Interviewer: What surface does this 74-residue minibinder cover?

Designer: A patch of helix, strand and surrounding loops on an NAD-dependent epimerase/dehydratase domain-containing protein from Bacteroidota, where hydrophobic side chains lie among charged ones. All structures and binding changes here are predicted, not measured.

Interviewer: The target sequence is: MRNVLITGITGFLGSHIAENLIANNINIVGLKRESSDLWRCEEFKDQINWVDISHDGSFLNQLINHSFDTIIHAAWIGVESNDRDNWTEQIKNISFFVELLEVAKILEIKKIVFLGSQAEYGIINSKISENFETNALNAYAATKLACLEILKSFSNTNNINWVWLRLFSVFGEKENSNWLIPSLINSMQSKNEMDFTLGEQKYAYLYVKDYAEIMRKIVLRNVESGVYNISSNEVRTIKSIIEDIKNIVNPKFRLNFGVLTYRPGQSMHMEGEMLKLSNQIGKIEFSNYNIALQNTLSYYLKK

The starting binder, our initial reference, is: SMTRRERFEYILRQMRIVNPDMYEALAADDFIYWGLIMIVNRLYAERGDMTDDEFLREFFREFDELLRDYEFDL

Would ordering F8->I be expected to give me a better binder?

Designer: No, a far worse one. In the binder's first helix, F8 rests against target L260, and with isoleucine no reliable bound arrangement emerges. The flat ring probably fits this loop better than a shorter, beta-branched side chain.

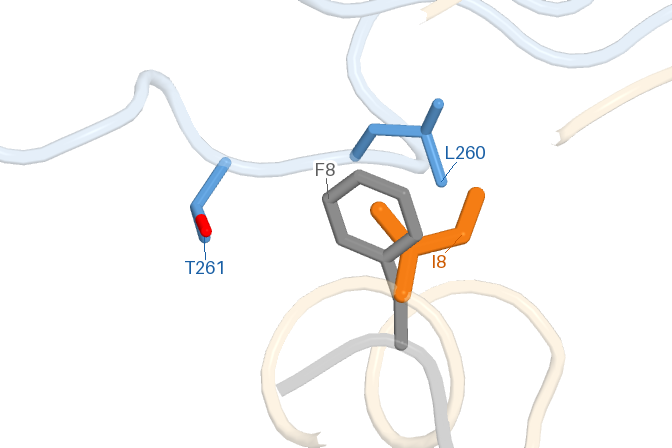
F8->I beside target L260 and T261, with the old side chain gray, the new one orange and target residues blue. Here and below, any dashes link polar atoms that lie close in one sampled model; some don't hold up in repeat predictions, and the text doesn't count them.

Interviewer: Is predicted binding gained or reduced with L26->Y + Y33->W + W34->F + I37->T?

Designer: Greatly reduced, and the binder cannot be placed with confidence. Three mutations alter its third helix, where Y33 hydrogen-bonds to the target backbone at T261 to R263, I37 meets target L260, and W34 sits among target W179, L180, M194 and F196. Reshaping that face may spoil the fit, but no single mutation can be blamed.

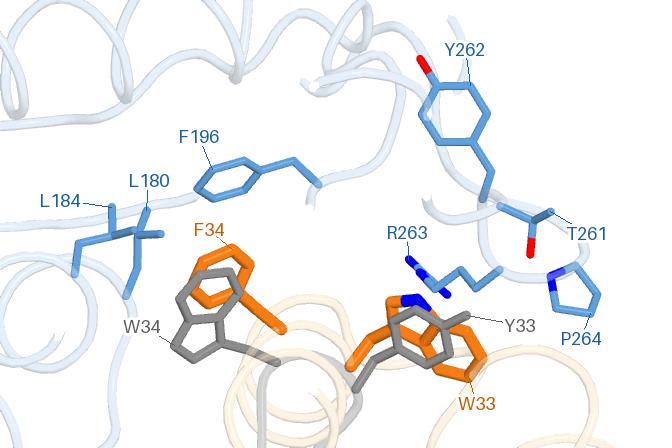
W34->F and Y33->W with target L180, F196, Y262 and R263.

Interviewer: Does A27->L + Y33->F + R42->D + L66->F give the target a stronger predicted partner than the reference?

Designer: Yes, a stronger partner, and it becomes the reference. In the third helix, R42 had no lasting contact, whereas D42 forms a salt bridge with target K191. Binder F33 gives up the tyrosine's hydrogen bonds but lies against target T197, Y262 and R263. Binder L27 still meets target P264, and F66 grazes target N178. The new charge pair plausibly helps, though its share is unknown.

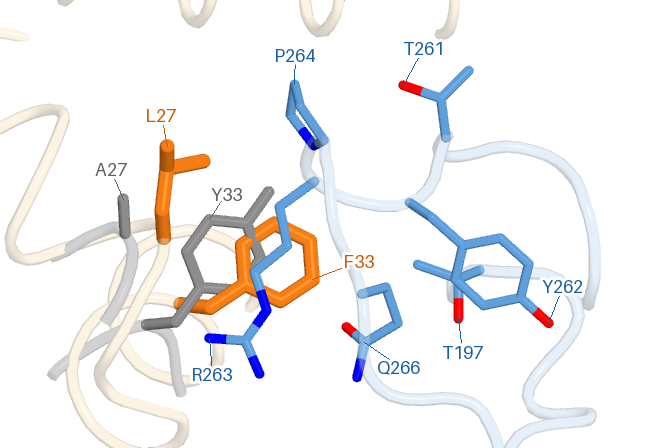
Y33->F and A27->L with target T197, Y262, R263 and P264.

Interviewer: Is the R5->F + E9->Q + D30->E + D73->K candidate predicted to be the better binder?

Designer: No, predicted worse. At the start of the third helix, D30 hydrogen-bonds to target Y203 and pairs with target R263. Glutamate keeps the hydrogen bond but loses the salt bridge, suggesting that length matters as well as charge. Binder position 5 also loses its hydrogen bond to target G258, and position 73 leaves target G11.

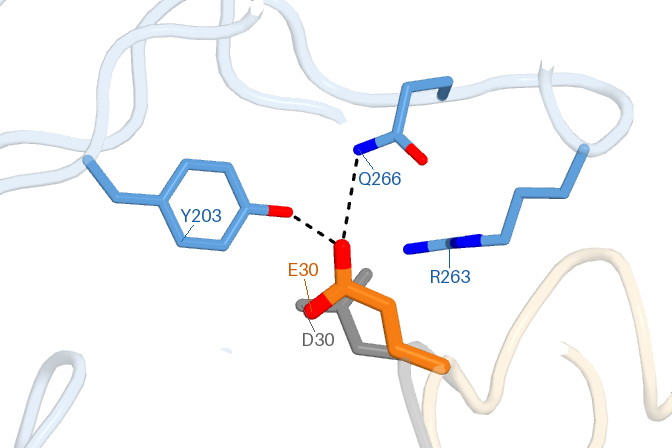
D30->E with target Y203, R263 and Q266.

Interviewer: Should I expect a better binder if I order R5->F + W34->Y + Y70->E + L74->H?

Designer: No, a much worse one, in a shifted pose. Binder W34 contacted target L180, L184, M194 and F196 and hydrogen-bonded to S183. Tyrosine retains only L180, perhaps because one ring fills that hydrophobic space poorly. At the binder's tail, H74 moves to target F12 and L13.

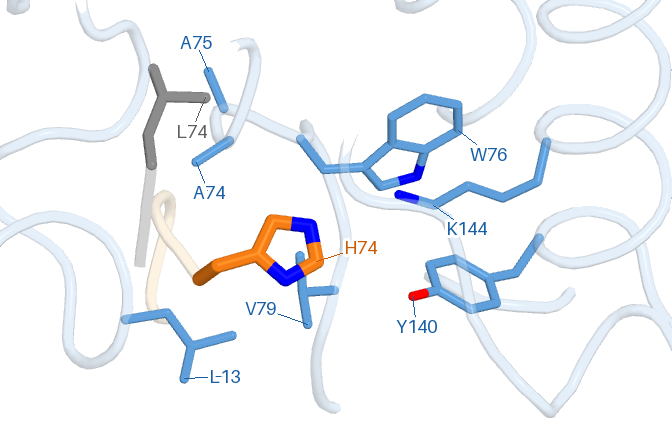
L74->H with target L13, A75 and W76, the old binder laid onto the new pose.

Interviewer: With R4->N + D30->W + F31->M + M38->Q, is modelled binding gained or reduced?

Designer: Reduced. Binder R4's salt bridge with target D195 becomes a hydrogen bond, and D30's bridge with target R263 disappears. W30 reaches target Y205 and I238, and Q38 hydrogen-bonds to target S187, but these additions apparently fail to make up for the charge pairs.

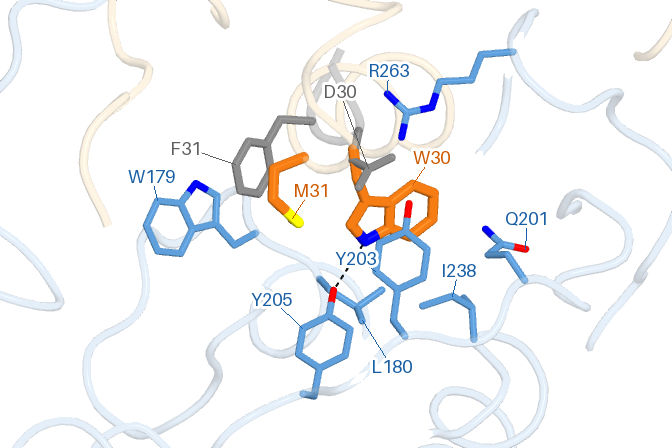
D30->W and F31->M with target W179, Y203, Y205 and R263.

Interviewer: Would D30->L + L67->R + Y70->F + L74->I make a stronger predicted partner?

Designer: No, a far weaker one. Binder L30 still leans on target Y203, but a hydrocarbon side chain can supply neither aspartate's hydrogen bond nor its salt bridge. In the tail, I74 only brushes target R33 and A75, where leucine was packed. These losses may outweigh a new salt bridge from binder R67 to target D83.

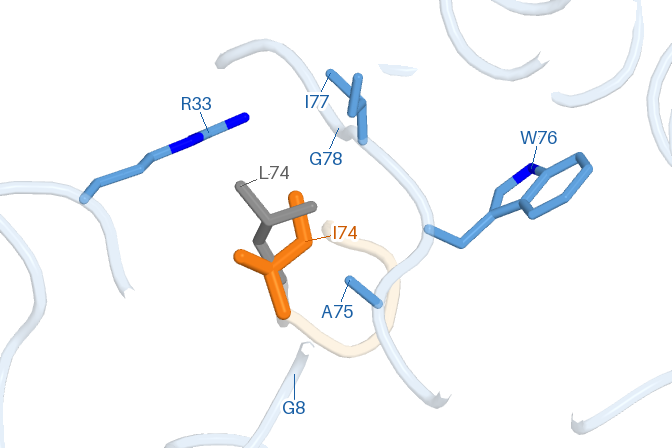
L74->I with target R33, A75, W76 and I77.

Interviewer: Is D21->S + W34->K + L67->K + F72->L predicted to bind better?

Designer: No, far worse. Binder K34 abandons the tryptophan's hydrophobic site for a hydrogen bond to the backbone of target N178, which fits the cost of burying a charge. The pose moves, binder F31 leaves target W179, and L72 lacks phenylalanine's hold on target G78 and V79.

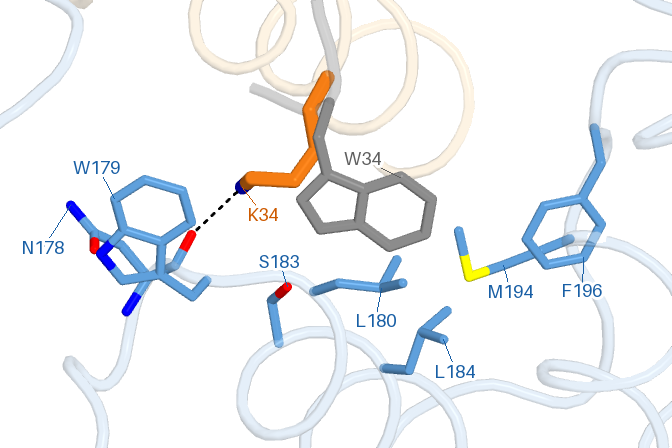
W34->K with target N178, L180, M194 and F196.

Interviewer: Would ordering F8->L + D29->S + L67->F + L74->R get me a better predicted binder?

Designer: No, a worse one. In the loop before the third helix, D29 paired with target R84, which neutral serine cannot do. Binder R74 trades leucine's contacts with target T10, R33, A75 and I77 for W179. Binder L8 still meets target L260, so the loop and tail may matter more here.

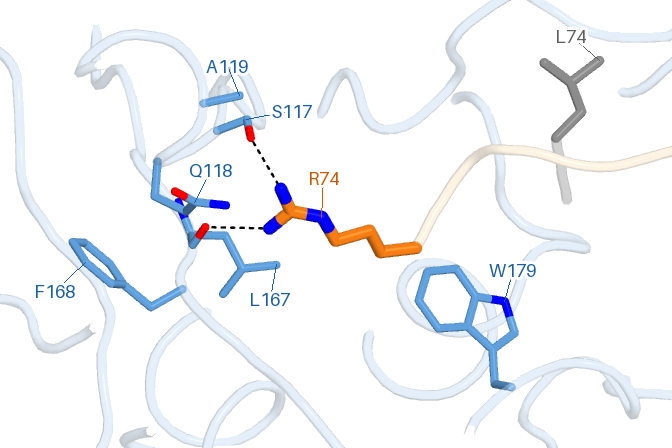
L74->R with target Q118, F168 and W179, the old binder laid onto the new pose.

Interviewer: Does computed binding rise or fall with N41->Y + F66->L + Y70->M + E71->Y?

Designer: It falls sharply, leaving no trustworthy pose. In the third helix, N41 sat against target M194 and hydrogen-bonded to the backbone of D195, while the other three residues hardly reached the target. Tyrosine might be too bulky beside that strand, but there are no dependable new contacts to confirm it.

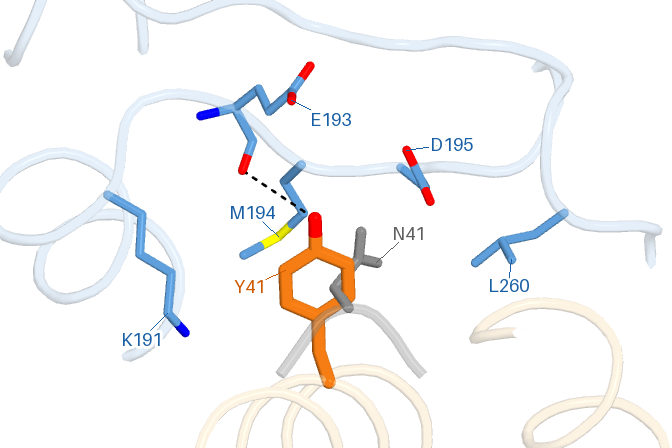
N41->Y with target K191, M194 and D195.

Interviewer: Does L74->P alone give the target a stronger partner in the predictions?

Designer: Yes, a stronger one, and it is the new reference. The terminal residue leaves target T10, R33, A75 and I77 to settle against W76 and V79. Its neighbours gain contacts too: binder E71 with target V79, F72 with target Y140, and D73 with target W179. Proline restricts the backbone, which may favor this arrangement of the whole tail.

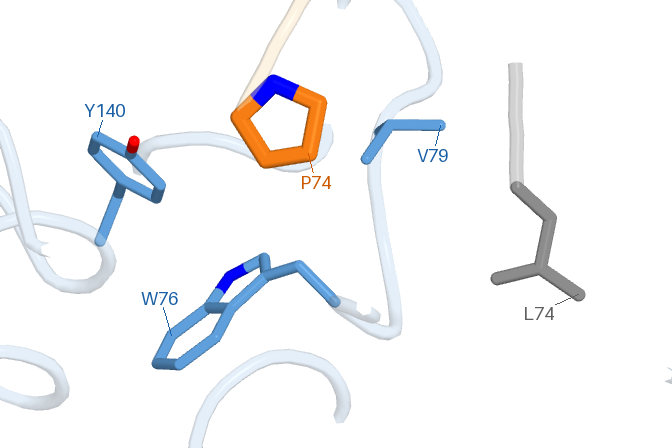
L74->P with target W76, V79 and Y140, the old binder laid onto the new pose.

Interviewer: Is R5->A + L12->F + D30->S + L67->Q predicted to be the better binder?

Designer: No, predicted worse. Binder S30 loses target Y203 and the salt bridge with R263, while A5 loses target G258 and T261. Binder F12 gains packing against target R263 and P264, seemingly too little to offset the two shortened side chains.

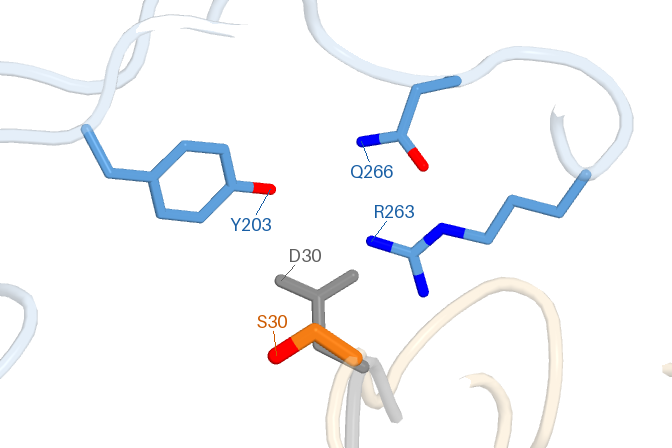
D30->S with target Y203, R263 and Q266.

Interviewer: If I order R4->L + E9->D + L12->N + D21->S, should I expect a better binder?

Designer: No, a far worse one. Binder L4 touches target D195 but cannot pair with its charge, and the shorter D9 scarcely reaches target T261. The binder shifts, and its D29 loses the salt bridge with target R84. The first helix may therefore help position the rest.

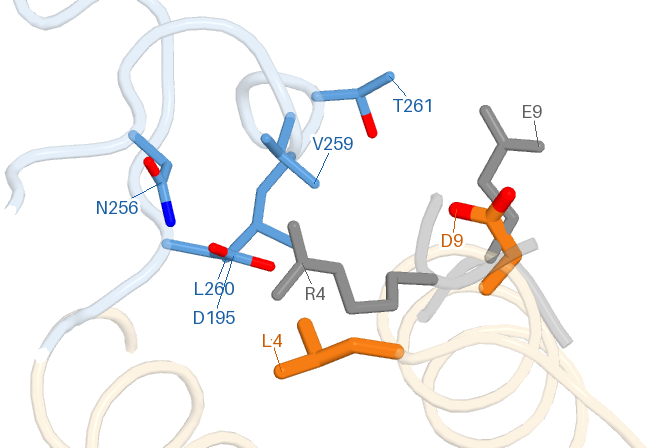
R4->L and E9->D with target D195, L260 and T261.

Interviewer: Is predicted binding gained or reduced with F31->N + M38->Q + R68->D + D73->L?

Designer: Gained, so this candidate becomes the reference. In the tail, L73 keeps target W179 and adds F12 and L13, hydrophobic neighbours that should suit leucine better than aspartate. In the third helix, N31 stays on target W179 and hydrogen-bonds to the backbone of L180, while Q38 exchanges packing for a hydrogen bond to target S187. Binder position 68 has no persistent contact before or after. The credit belongs to the group.

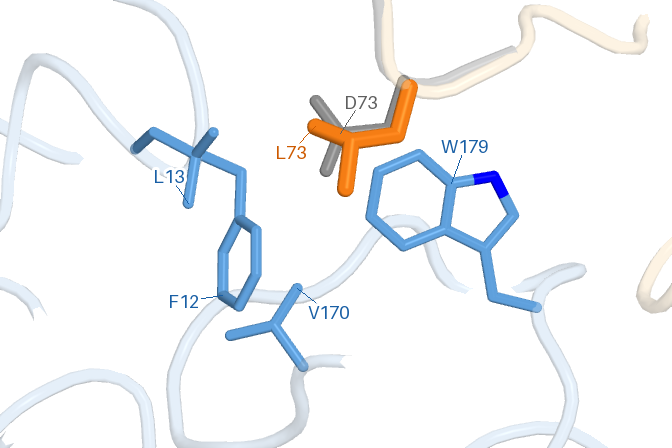
D73->L with target F12, L13, V170 and W179.

Interviewer: Does N41->S + Y70->F + L73->E + P74->V make a stronger predicted partner than the reference?

Designer: No, a much weaker one. Binder S41 and F70 preserve their predecessors' contacts, but E73 loses target L13 and V74 loses target V79. Putting a charge on a hydrophobic patch and removing proline's restraint could both hurt, though the modest contact changes do not fully explain so large a drop.

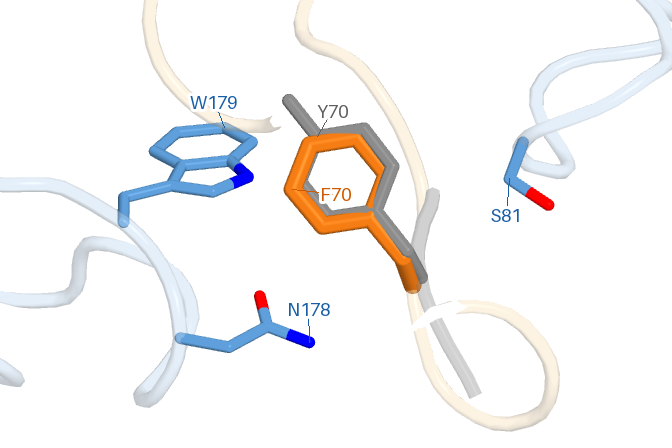
Y70->F with target S81, N178 and W179.

Interviewer: Which design comes out best overall?

Designer: The one carrying A27->L + F31->N + Y33->F + M38->Q + R42->D + L66->F + R68->D + D73->L + P74->P's parent mutation, L74->P. It is predicted to bind far better than the start, with a confidently modelled interface.

Its sequence is: SMTRRERFEYILRQMRIVNPDMYEALLADDNIFWGLIQIVNDLYAERGDMTDDEFLREFFREFDEFLDDYEFLP

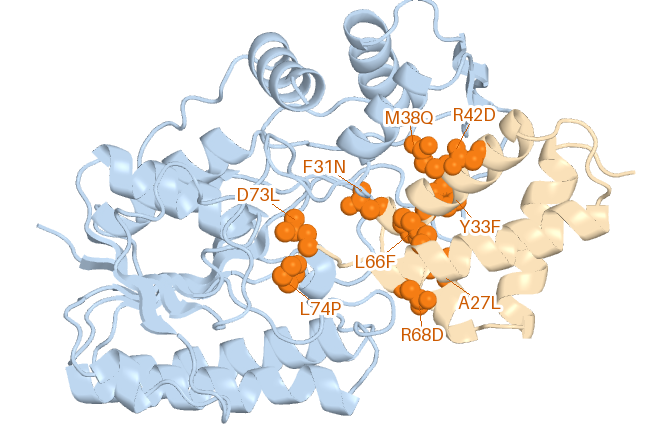
The whole final complex, with the target pale blue, the binder pale orange and side chains that differ from the start as orange spheres.

Interviewer: What does this target want from a binder?

Designer: The predictions favor a third helix with tryptophan at 34, set among target L180, L184, M194 and F196, and aspartate at 30, engaging target Y203 and R263. Every candidate replacing either fared worse, though always alongside other mutations. They also favor phenylalanine at 8 against target L260 and proline at 74 against target W76 and V79, the two preferences supported by single mutations.

With less certainty, they favor phenylalanine at 33, leucine at 73, and hydrogen-bonding amides at 31, 38 and 41. Around these sit complementary charges: binder R4 for target D195, binder D29 for target R84, and binder D42 for target K191. They argue against removing those charges, shrinking the aromatic residues at 8 and 34, or placing a charge at hydrophobic positions 34 and 73.